Student: The target is a metallo-beta-lactamase family protein from Bacillales, and the binder is a nanobody, with each chain numbered straight along its sequence.
Target sequence: MIRKNHLYQLTFLPRVFPVSCYLIEEEHELTLIDAALPYSTNAILNHEKMIGKPITRIVLTHAHDDHVGSLDSLKNILSEAKVYISEREALILKGDKTILPHESPLPIRGGVPKKVRTIPDVYLKDGDIIGSLQALSTPGHTPGSMSFIDTRDQSIIAGDAFQTRGGIAVSGR
Starting nanobody: QVQLQESGGGLVQAGGSLRLSCAASGNSDSLYFMGWYRQAPGKEREFVAAILGGGSTNYADSVKGRFTISRDNAKNTVYLQMNSLKPEDTAVYYCASGDGDYWGQGTQVTVSS

Computed backbone of the complex, before any changes:
Amino acid sequence: MIRKNHLYQLTFLPRVFPVSCYLIEEEHELTLIDAALPYSTNAILNHEKMIGKPITRIVLTHAHDDHVGSLDSLKNILSEAKVYISEREALILKGDKTILPHESPLPIRGGVPKKVRTIPDVYLKDGDIIGSLQALSTPGHTPGSMSFIDTRDQSIIAGDAFQTRGGIAVSGR
Amino acid sequence: QVQLQESGGGLVQAGGSLRLSCAASGNSDSLYFMGWYRQAPGKEREFVAAILGGGSTNYADSVKGRFTISRDNAKNTVYLQMNSLKPEDTAVYYCASGDGDYWGQGTQVTVSS
Repeated sequence: MIRKNHLYQLTFLPRVFPVSCYLIEEEHELTLIDAALPYSTNAILNHEKMIGKPITRIVLTHAHDDHVGSLDSLKNILSEAKVYISEREALILKGDKTILPHESPLPIRGGVPKKVRTIPDVYLKDGDIIGSLQALSTPGHTPGSMSFIDTRDQSIIAGDAFQTRGGIAVSGR
Repeated sequence: QVQLQESGGGLVQAGGSLRLSCAASGNSDSLYFMGWYRQAPGKEREFVAAILGGGSTNYADSVKGRFTISRDNAKNTVYLQMNSLKPEDTAVYYCASGDGDYWGQGTQVTVSS
């Protein structure tokens, strides 16, 4: 786990298939960005306990299997937490691989979830504010991929969209 | 609770091919990550290839373009197709799951010149 200012980065499979999620500390609560692997639930909850603030928001950068793996388990335990995703990625989250007009004609690469039962509470748009975070539309890896800027220190959480320079997390493809 | 059984190793000449199999049992969460590692005599175990339950793959640089990992989720089996084999690929190959929590017994691959 890497910590910088308000950000805690959790990385799973760090040398062979790195998958990250992030806890963003607010004054009284945490925002979880991505839900990593199906078996990541306990590690995420242990870090919630260690920080001592409740996770109240689960915010998804995109809908690949390895970014939403613990979503259902976390939502079952954190039933009051609100789930945020872009409207485009919400379709992929339901298992819909359909390519829309104006998107790359190639199939969506990587694992698309088949069994996610959680229904998002909020559909994000470019520029939306989530606590201290600002959402940025960064399509490419998936059509509706989002990145997030912490407006307090300008750090960027990009998921798989691009590598961040000077940030704690590096996301390459 | 997780059991992994490798097969398909053997002796092959340089430039040849082998296909390794890993038959797995366990719950789907424990088998979400499946990977191949190898250990040559006198060396540390090293990563070769990985595949996730959704089909995403990753490879060590030394095997990219020559090795292909795949899985058959209906059979709980992961494969490693090894082409254009080199003497430096000689090692015991291990199947692993659960971020290195579970390991098979290994299967020997020997590549002769």
Every structure and every binding outcome discussed here is computed by a model, not measured in a laboratory.

Student: The first trial changes CDR2 and CDR3 together. What's the binding verdict on N58R/D99E?

Tutor: Favorable: stronger predicted binding than the starting design, so both mutations enter the working design. In CDR3, the binder's Asp99 only touches the target's Leu13. Glu99 also reaches Arg15 and Val16, and its side chain hydrogen-bonds to the backbone of Arg15, Val16 and Phe17. A likely reason is length: glutamate keeps the negative charge but extends further. Arg58 keeps the contacts of Asn58, a side-chain hydrogen bond to the backbone of the target's Val16 and packing on Phe17. The visible change is therefore at 99, though the trial can't divide the credit.

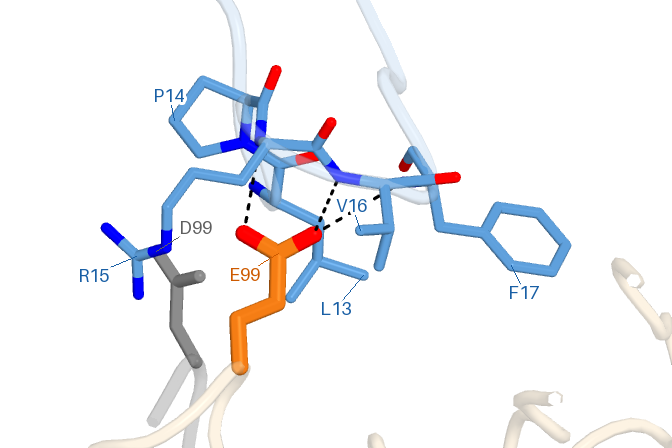
Close-up of D99E, old side chain gray, new one orange and the target's Leu13, Pro14, Arg15, Val16 and Phe17 blue, with the old binder laid onto the new pose. In every panel, a dashed line is a polar contact in that particular model; the text counts only contacts that most of the models share.

Student: Next come two neighbors in CDR2. Tell me whether S56Q/T57Y affects how the binder binds the target.

Tutor: It seems to: predicted binding improves on the working design, and both mutations are kept. Ser56 packs on the target's Phe17. Gln56 still does, and its side chain adds a hydrogen bond to the target's Asp65, plausibly because it is longer and still polar. Position 57 stays at the edge, just grazing Phe17 as threonine or tyrosine. Elsewhere, the binder's Tyr32 also gains a hydrogen bond to Asp65, while Glu99 loses its bonds to Arg15. Which mutation matters more is unresolved.

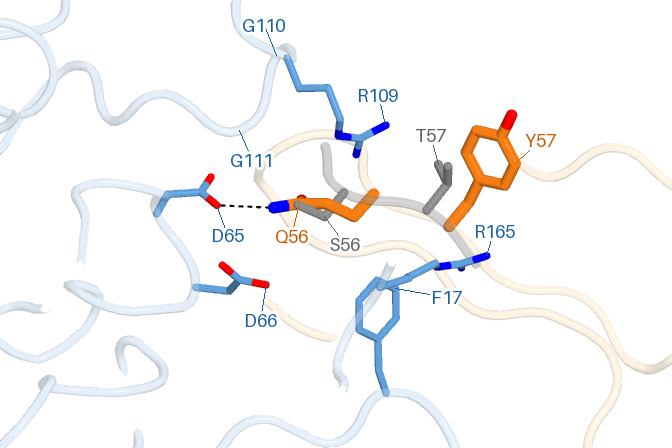
Close-up of S56Q/T57Y, with the target's Phe17, Asp65, Asp66, Arg109, Gly110, Gly111 and Arg165 drawn.

Student: Staying in CDR2, is L52P/G54R harmful or helpful?

Tutor: Harmful, apparently: predicted binding drops far below the working design, which stays as it was. Leu52 packs on the target's Phe17, and Gly54 uses its backbone to hydrogen-bond to Asp65. With Pro52 and Arg54 the model finds no reliable placement, so there are no new contacts to read. One inference is that Arg54 puts a long side chain where glycine has none. Its positive charge might have suited Asp65, but that isn't enough to rescue the pair.

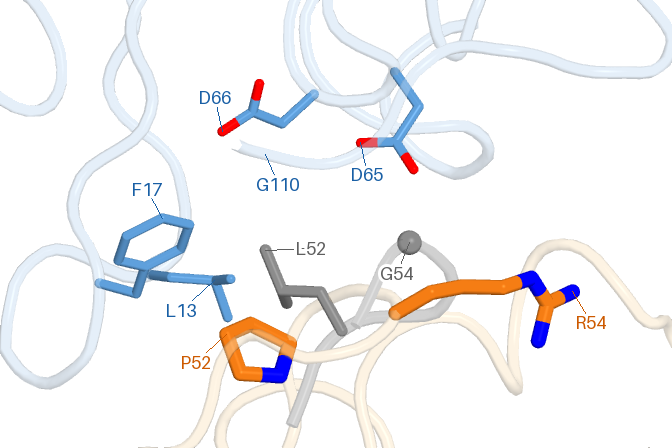
Close-up of L52P/G54R, with the target's Leu13, Phe17, Asp65, Asp66 and Gly110 drawn.

Student: Suppose D29G/G54D/Y57G were introduced into the binder, one mutation in CDR1 and two in CDR2. What would happen to its binding?

Tutor: It would probably weaken, and by a large margin in the predictions; none of the three is carried forward. In the working design, Asp29 packs on the target's Pro38, Gly54 makes its backbone hydrogen bond to Asp65, and Tyr57 only grazes Phe17. The triple variant has no dependable predicted pose. Asp54 would bring a negative charge near the target's Asp65, a plausible source of repulsion, but the trial doesn't separate it from the other two.

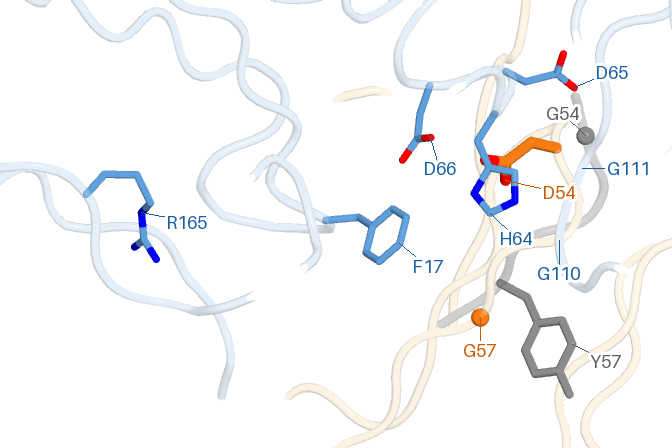
Close-up of G54D/Y57G, with the target's Phe17, His64, Asp65, Asp66, Gly110, Gly111 and Arg165 drawn.

Student: Back to CDR3. What's the binding verdict on G98A/E99Y?

Tutor: Unfavorable: much weaker predicted binding, and the working design is unchanged. Glu99 is busy there: it packs on the target's Phe12, Leu13 and Tyr39, and its side chain hydrogen-bonds to Tyr39 and to the backbone of Leu13. Gly98 sits close by, brushing Leu13 and Tyr39. The model can't place the variant with confidence. Tyrosine lacks glutamate's negative charge, which may cost it those hydrogen bonds, but G98A could contribute too.

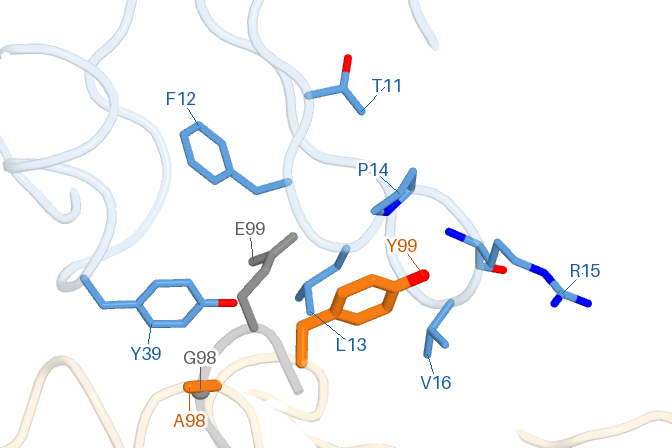
Close-up of G98A/E99Y laid onto the earlier design's pose, with the target's Thr11, Phe12, Leu13, Pro14, Arg15, Val16 and Tyr39 drawn.

Student: Now two mutations in CDR1 and one in CDR2. Tell me whether S30Q/Y32F/I51L affects how the binder binds the target.

Tutor: It seems to: predicted binding improves, and all three join the working design. Gln30 now packs on the target's Tyr39, which Ser30 only brushes. Phe32 gives up Tyr32's hydrogen bond to Asp65 but still packs on Leu37, Pro38, Asp65 and Asp66. That suggests the aromatic ring matters more here than the hydroxyl. Leu51 just reaches Phe17, where Ile51 has no steady contact. Nearby, Leu52 adds packing on Asp66, Gln56 swaps its hydrogen bond from Asp65 to Asp66, and the backbone of Gly98 bonds to Tyr39. The gain belongs to the set.

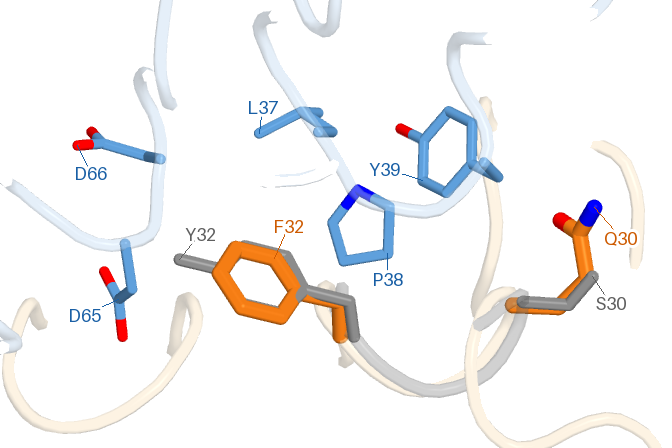
Close-up of S30Q/Y32F, with the target's Leu37, Pro38, Tyr39, Asp65 and Asp66 drawn.

Student: Is D29W/G54D, one mutation in CDR1 and one in CDR2, harmful or helpful?

Tutor: Harmful, apparently: predicted binding is far weaker, so neither mutation is kept. The contacts at stake are Asp29 on the target's Pro38 and the Gly54 backbone bond to Asp65. No trustworthy pose emerges for the variant. Asp54 again suggests repulsion from Asp65, this time without Y57G alongside. Still, Trp29 is a large change of its own, so the blame stays shared.

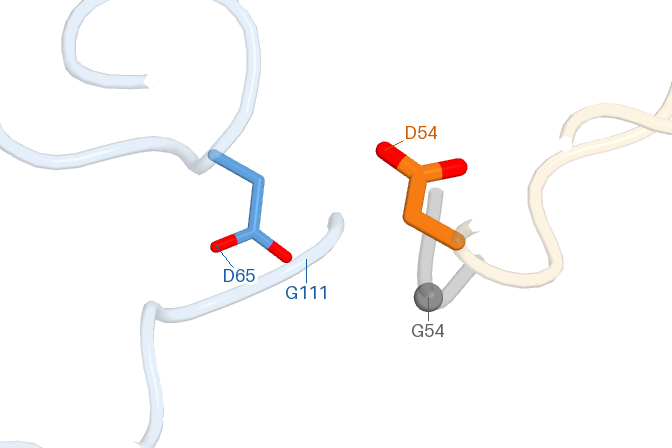
Close-up of G54D, with the target's Asp65 and Gly111 drawn.

Student: Suppose D29T/G54F/Y57G were introduced into the binder, across the same two loops. What would happen to its binding?

Tutor: It would probably weaken, again by a large margin in the predictions, and the working design stands. This variant does have a readable pose. Thr29 still packs on the target's Pro38, and Phe54 keeps the backbone bond to Asp65 while adding contact with Lys114. The losses lie elsewhere: Gln56 no longer packs on Phe17 or bonds to Asp66, Gly98 drops its bond to Tyr39, and Gly57 touches nothing steadily. The bulk of Phe54 may disturb its surroundings, but these contacts don't fully explain so large a fall.

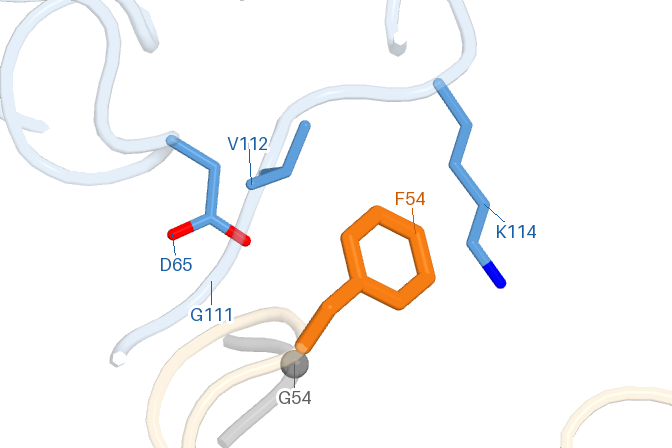
Close-up of G54F, with the target's Asp65, Gly111, Val112 and Lys114 drawn.

Student: What's the binding verdict on F32H/L52Y, which pairs CDR1 with CDR2?

Tutor: Unfavorable: much weaker predicted binding, with nothing carried forward. Phe32 packs on the target's Leu37, Pro38, Asp65 and Asp66, while Leu52 packs on Phe17, Leu37 and Asp66. The model has no firm placement for the replacements. Histidine is more polar than phenylalanine, so it may suit the contacts with Leu37 and Pro38 less well; L52Y could be just as responsible.

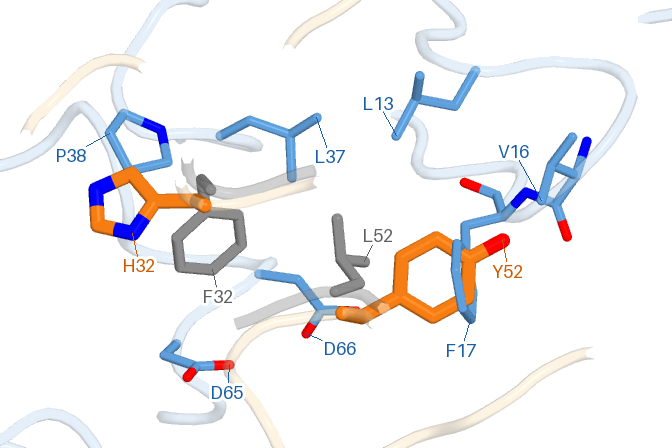
Close-up of F32H/L52Y laid onto the earlier design's pose, with the target's Leu13, Val16, Phe17, Leu37, Pro38, Asp65 and Asp66 drawn.

Student: Here F32H returns with different partners, one in CDR1 and one in CDR3. Tell me whether F32H/F33Y/G98A affects how the binder binds the target.

Tutor: It seems to: predicted binding weakens greatly, and the working design doesn't change. Besides Phe32's contacts, this trial puts at risk Phe33's packing on the target's Leu13, Val16 and Phe17 and Gly98's backbone bond to Tyr39. The variant's pose is too uncertain to show what replaces them. Tyr33 would add a polar hydroxyl beside a greasy patch, a possible cost, but three mutations are mixed here.

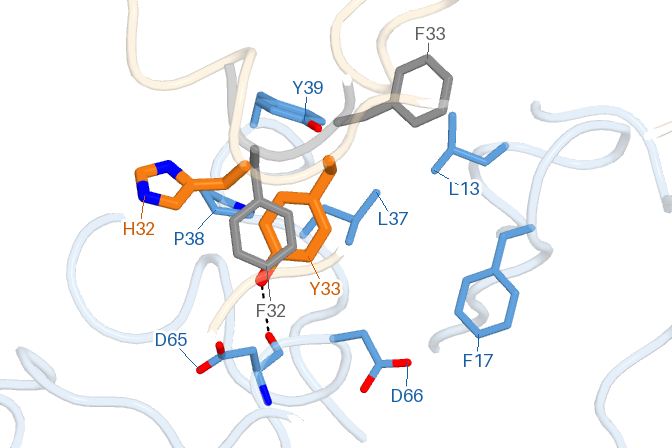
Close-up of F32H/F33Y, with the target's Leu13, Phe17, Leu37, Pro38, Tyr39, Asp65 and Asp66 drawn.

Student: Is F32I/F33K/L52V, spanning CDR1 and CDR2, harmful or helpful?

Tutor: Harmful, apparently: predicted binding falls far below the working design, which is retained. All three original side chains pack on the target, Phe33 against Leu13, Val16 and Phe17. The replacements get no confident placement. The plainest suspect is Lys33, since a positive charge fits poorly against those hydrophobic residues. Ile32 also loses the aromatic ring and Val52 is smaller than leucine, so the trial can't single one out.

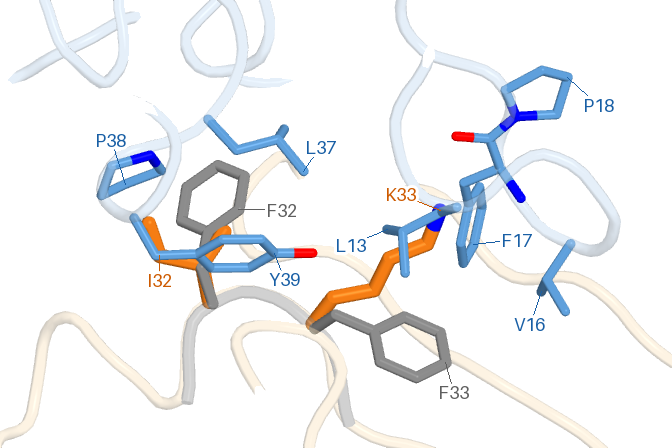
Close-up of F32I/F33K laid onto the earlier design's pose, with the target's Leu13, Val16, Phe17, Pro18, Leu37, Pro38 and Tyr39 drawn.

Student: Suppose Q30W/R58I were introduced into the binder, in CDR1 and CDR2. What would happen to its binding?

Tutor: It would probably weaken, and the predicted loss is large; both mutations are dropped. Trp30 still packs on the target's Tyr39, as Gln30 does. Ile58 packs on Val16 and Phe17 but loses Arg58's side-chain hydrogen bond to the backbone of Val16, presumably because isoleucine's side chain is nonpolar. The whole pose also shifts: Phe33 leaves Phe17, Leu52 leaves Asp66, and Gln56 loses its bond to Asp66. The two mutations aren't separated.

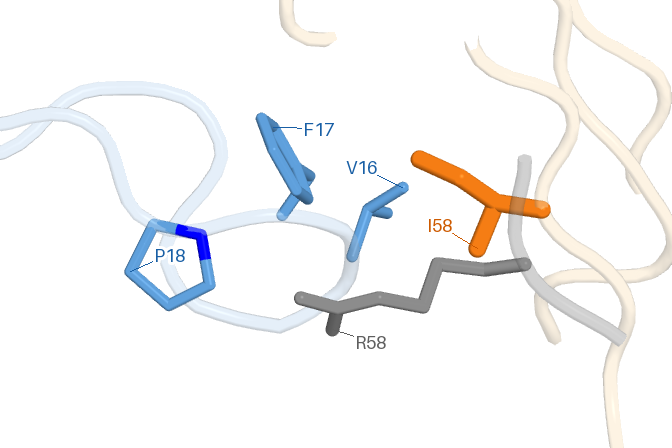
Close-up of R58I, with the target's Val16, Phe17 and Pro18 drawn.

Student: Three more in CDR2. What's the binding verdict on G53F/G54I/Q56D?

Tutor: Unfavorable: much weaker predicted binding, and the working design remains. Phe53 actually gains contacts, packing on the target's Asp65, Asp66, Gly110 and Gly111, where Gly53 only brushes Asp65. But Ile54 has no steady contact, so the backbone bond to Asp65 is gone. Asp56 still packs on Phe17, yet trades Gln56's hydrogen bond to Asp66 for a like charge nearby, so repulsion is a reasonable inference. More contact at one position doesn't guarantee a better prediction overall.

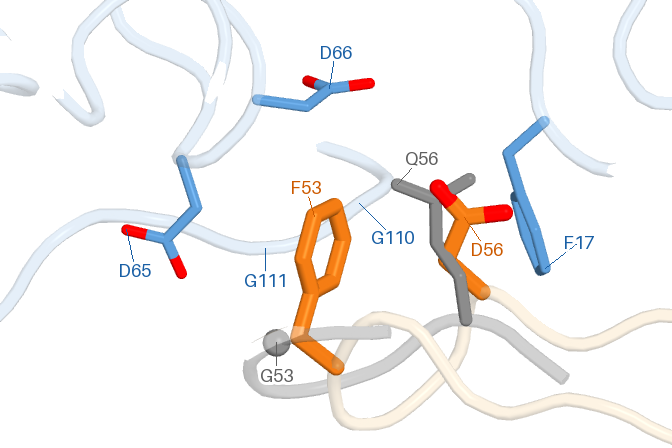
Close-up of G53F/Q56D, with the target's Phe17, Asp65, Asp66, Gly110 and Gly111 drawn.

Student: Tell me whether F32W/L52I, in CDR1 and CDR2, affects how the binder binds the target.

Tutor: It seems to: predicted binding weakens greatly, and neither mutation is kept. Trp32 packs on the target's Phe17, Leu37, Pro38 and Asp66, but no longer on Asp65. Ile52 holds only Phe17, losing Leu37 and Asp66. Phe33's packing on Phe17 and the side-chain hydrogen bonds of Gln56 and Arg58 disappear too. Tryptophan's extra size may crowd the site, though L52I could share the blame.

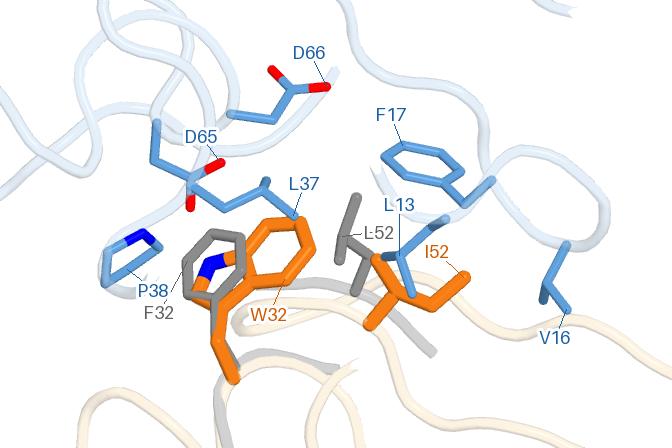
Close-up of F32W/L52I, with the target's Leu13, Val16, Phe17, Leu37, Pro38, Asp65 and Asp66 drawn.

Student: Is L51Y/L52H/Y57D, all in CDR2, harmful or helpful?

Tutor: Harmful, apparently: predicted binding is far weaker, and the working design holds. Leu52 carries most of the contact here, on the target's Phe17, Leu37 and Asp66; Leu51 and Tyr57 only graze Phe17. The model can't settle the variant's pose. Histidine is more polar than leucine, a likely poor match for Phe17 and Leu37, but the other two changes cloud the picture.

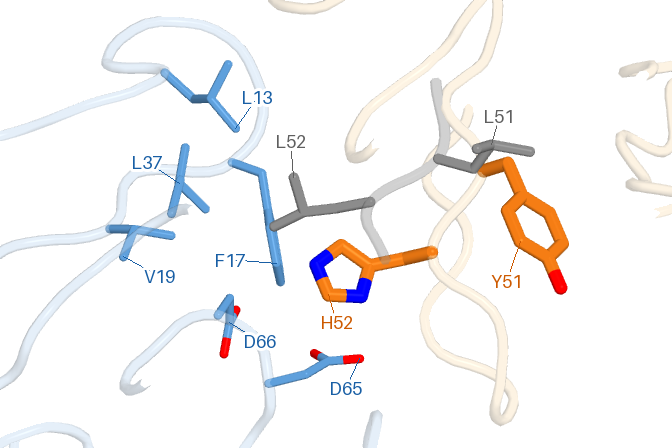
Close-up of L51Y/L52H, with the target's Leu13, Phe17, Val19, Leu37, Asp65 and Asp66 drawn.

Student: Suppose Q30M/E99Y were introduced into the binder, in CDR1 and CDR3. What would happen to its binding?

Tutor: It would probably weaken, by a large predicted margin, so nothing changes in the working design. Gln30's packing on the target's Tyr39 and Glu99's contacts with Phe12, Leu13 and Tyr39 are both at stake, and no reliable pose shows what follows. E99Y has now failed in the predictions beside two different partners. That fits a need for glutamate's charge, without proving it.

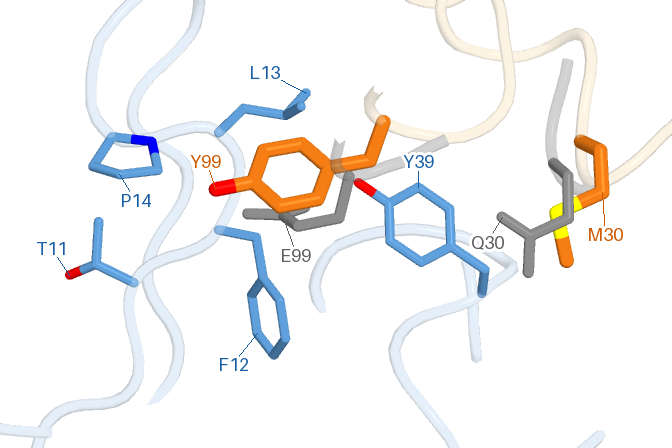
Close-up of Q30M/E99Y, with the target's Thr11, Phe12, Leu13, Pro14 and Tyr39 drawn.

Student: This one restores the original tyrosine at 32 and changes CDR2 and CDR3 as well. What's the binding verdict on F32Y/G54M/G98L?

Tutor: Unfavorable: much weaker predicted binding, and the three are set aside. The binder lands elsewhere on the target. Tyr32 now packs on Thr138 and Pro139, with a side-chain hydrogen bond to the backbone of Pro139. Met54 packs on Ser137 and Pro139 and makes a backbone-to-backbone bond with Ser137, while Leu98 only brushes Ile168. Tyr32 is tolerated in earlier designs, so the bulk added at both glycines is a fair suspicion, not a finding.

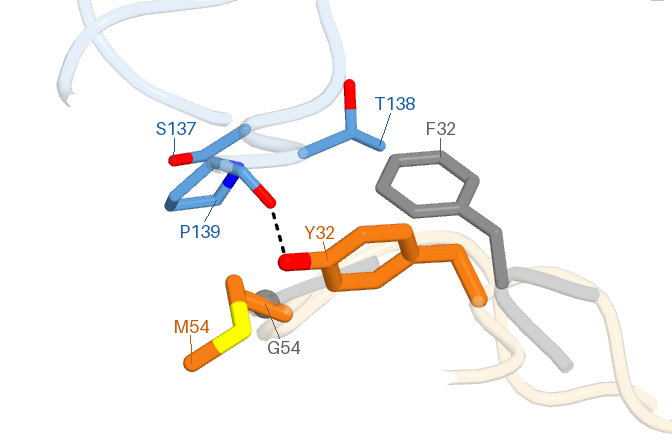
Close-up of F32Y/G54M, with the old binder laid onto the new pose and the target's Ser137, Thr138 and Pro139 drawn.

Student: So which design comes out best overall?

Tutor: The one completed by S30Q/Y32F/I51L, which also carries N58R/D99E and S56Q/T57Y. Its predicted binding is far stronger than the starting design's, and its predicted interface is confident.
Final nanobody: QVQLQESGGGLVQAGGSLRLSCAASGNSDQLFFMGWYRQAPGKEREFVAALLGGGQYRYADSVKGRFTISRDNAKNTVYLQMNSLKPEDTAVYYCASGEGDYWGQGTQVTVSS

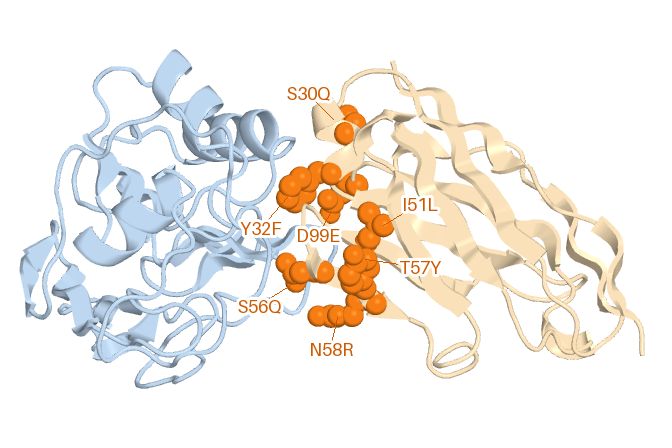
The whole final complex, target pale blue and binder pale orange, with the side chains that differ from the start as orange spheres.

Student: What does this target want from a binder, then?

Tutor: The predictions favor a hydrophobic core framed by a few well-placed polar groups. For the core, keep phenylalanine at 32 and 33 and leucine at 52, facing the target's Leu13, Val16, Phe17, Leu37 and Pro38. Tyrosine at 32 is workable, but histidine, isoleucine and tryptophan all appear in failed combinations, as does every replacement tried at 33 and 52.

Around that core, they favor a long, negatively charged glutamate at 99, a side chain at 58 that can hydrogen-bond to the backbone of Val16, and glutamine at 56 to pack on Phe17 and bond to Asp66. Glutamine at 30 adds contact with Tyr39. Avoid aspartate at 54 or 56, close to the target's own Asp65 and Asp66.

Finally, leave Gly54 and Gly98 alone: their backbones bond to Asp65 and Tyr39, and every trial that enlarges either one does much worse. Those losses all come from combined mutations, so treat each position as a strong suspicion, not an isolated proof.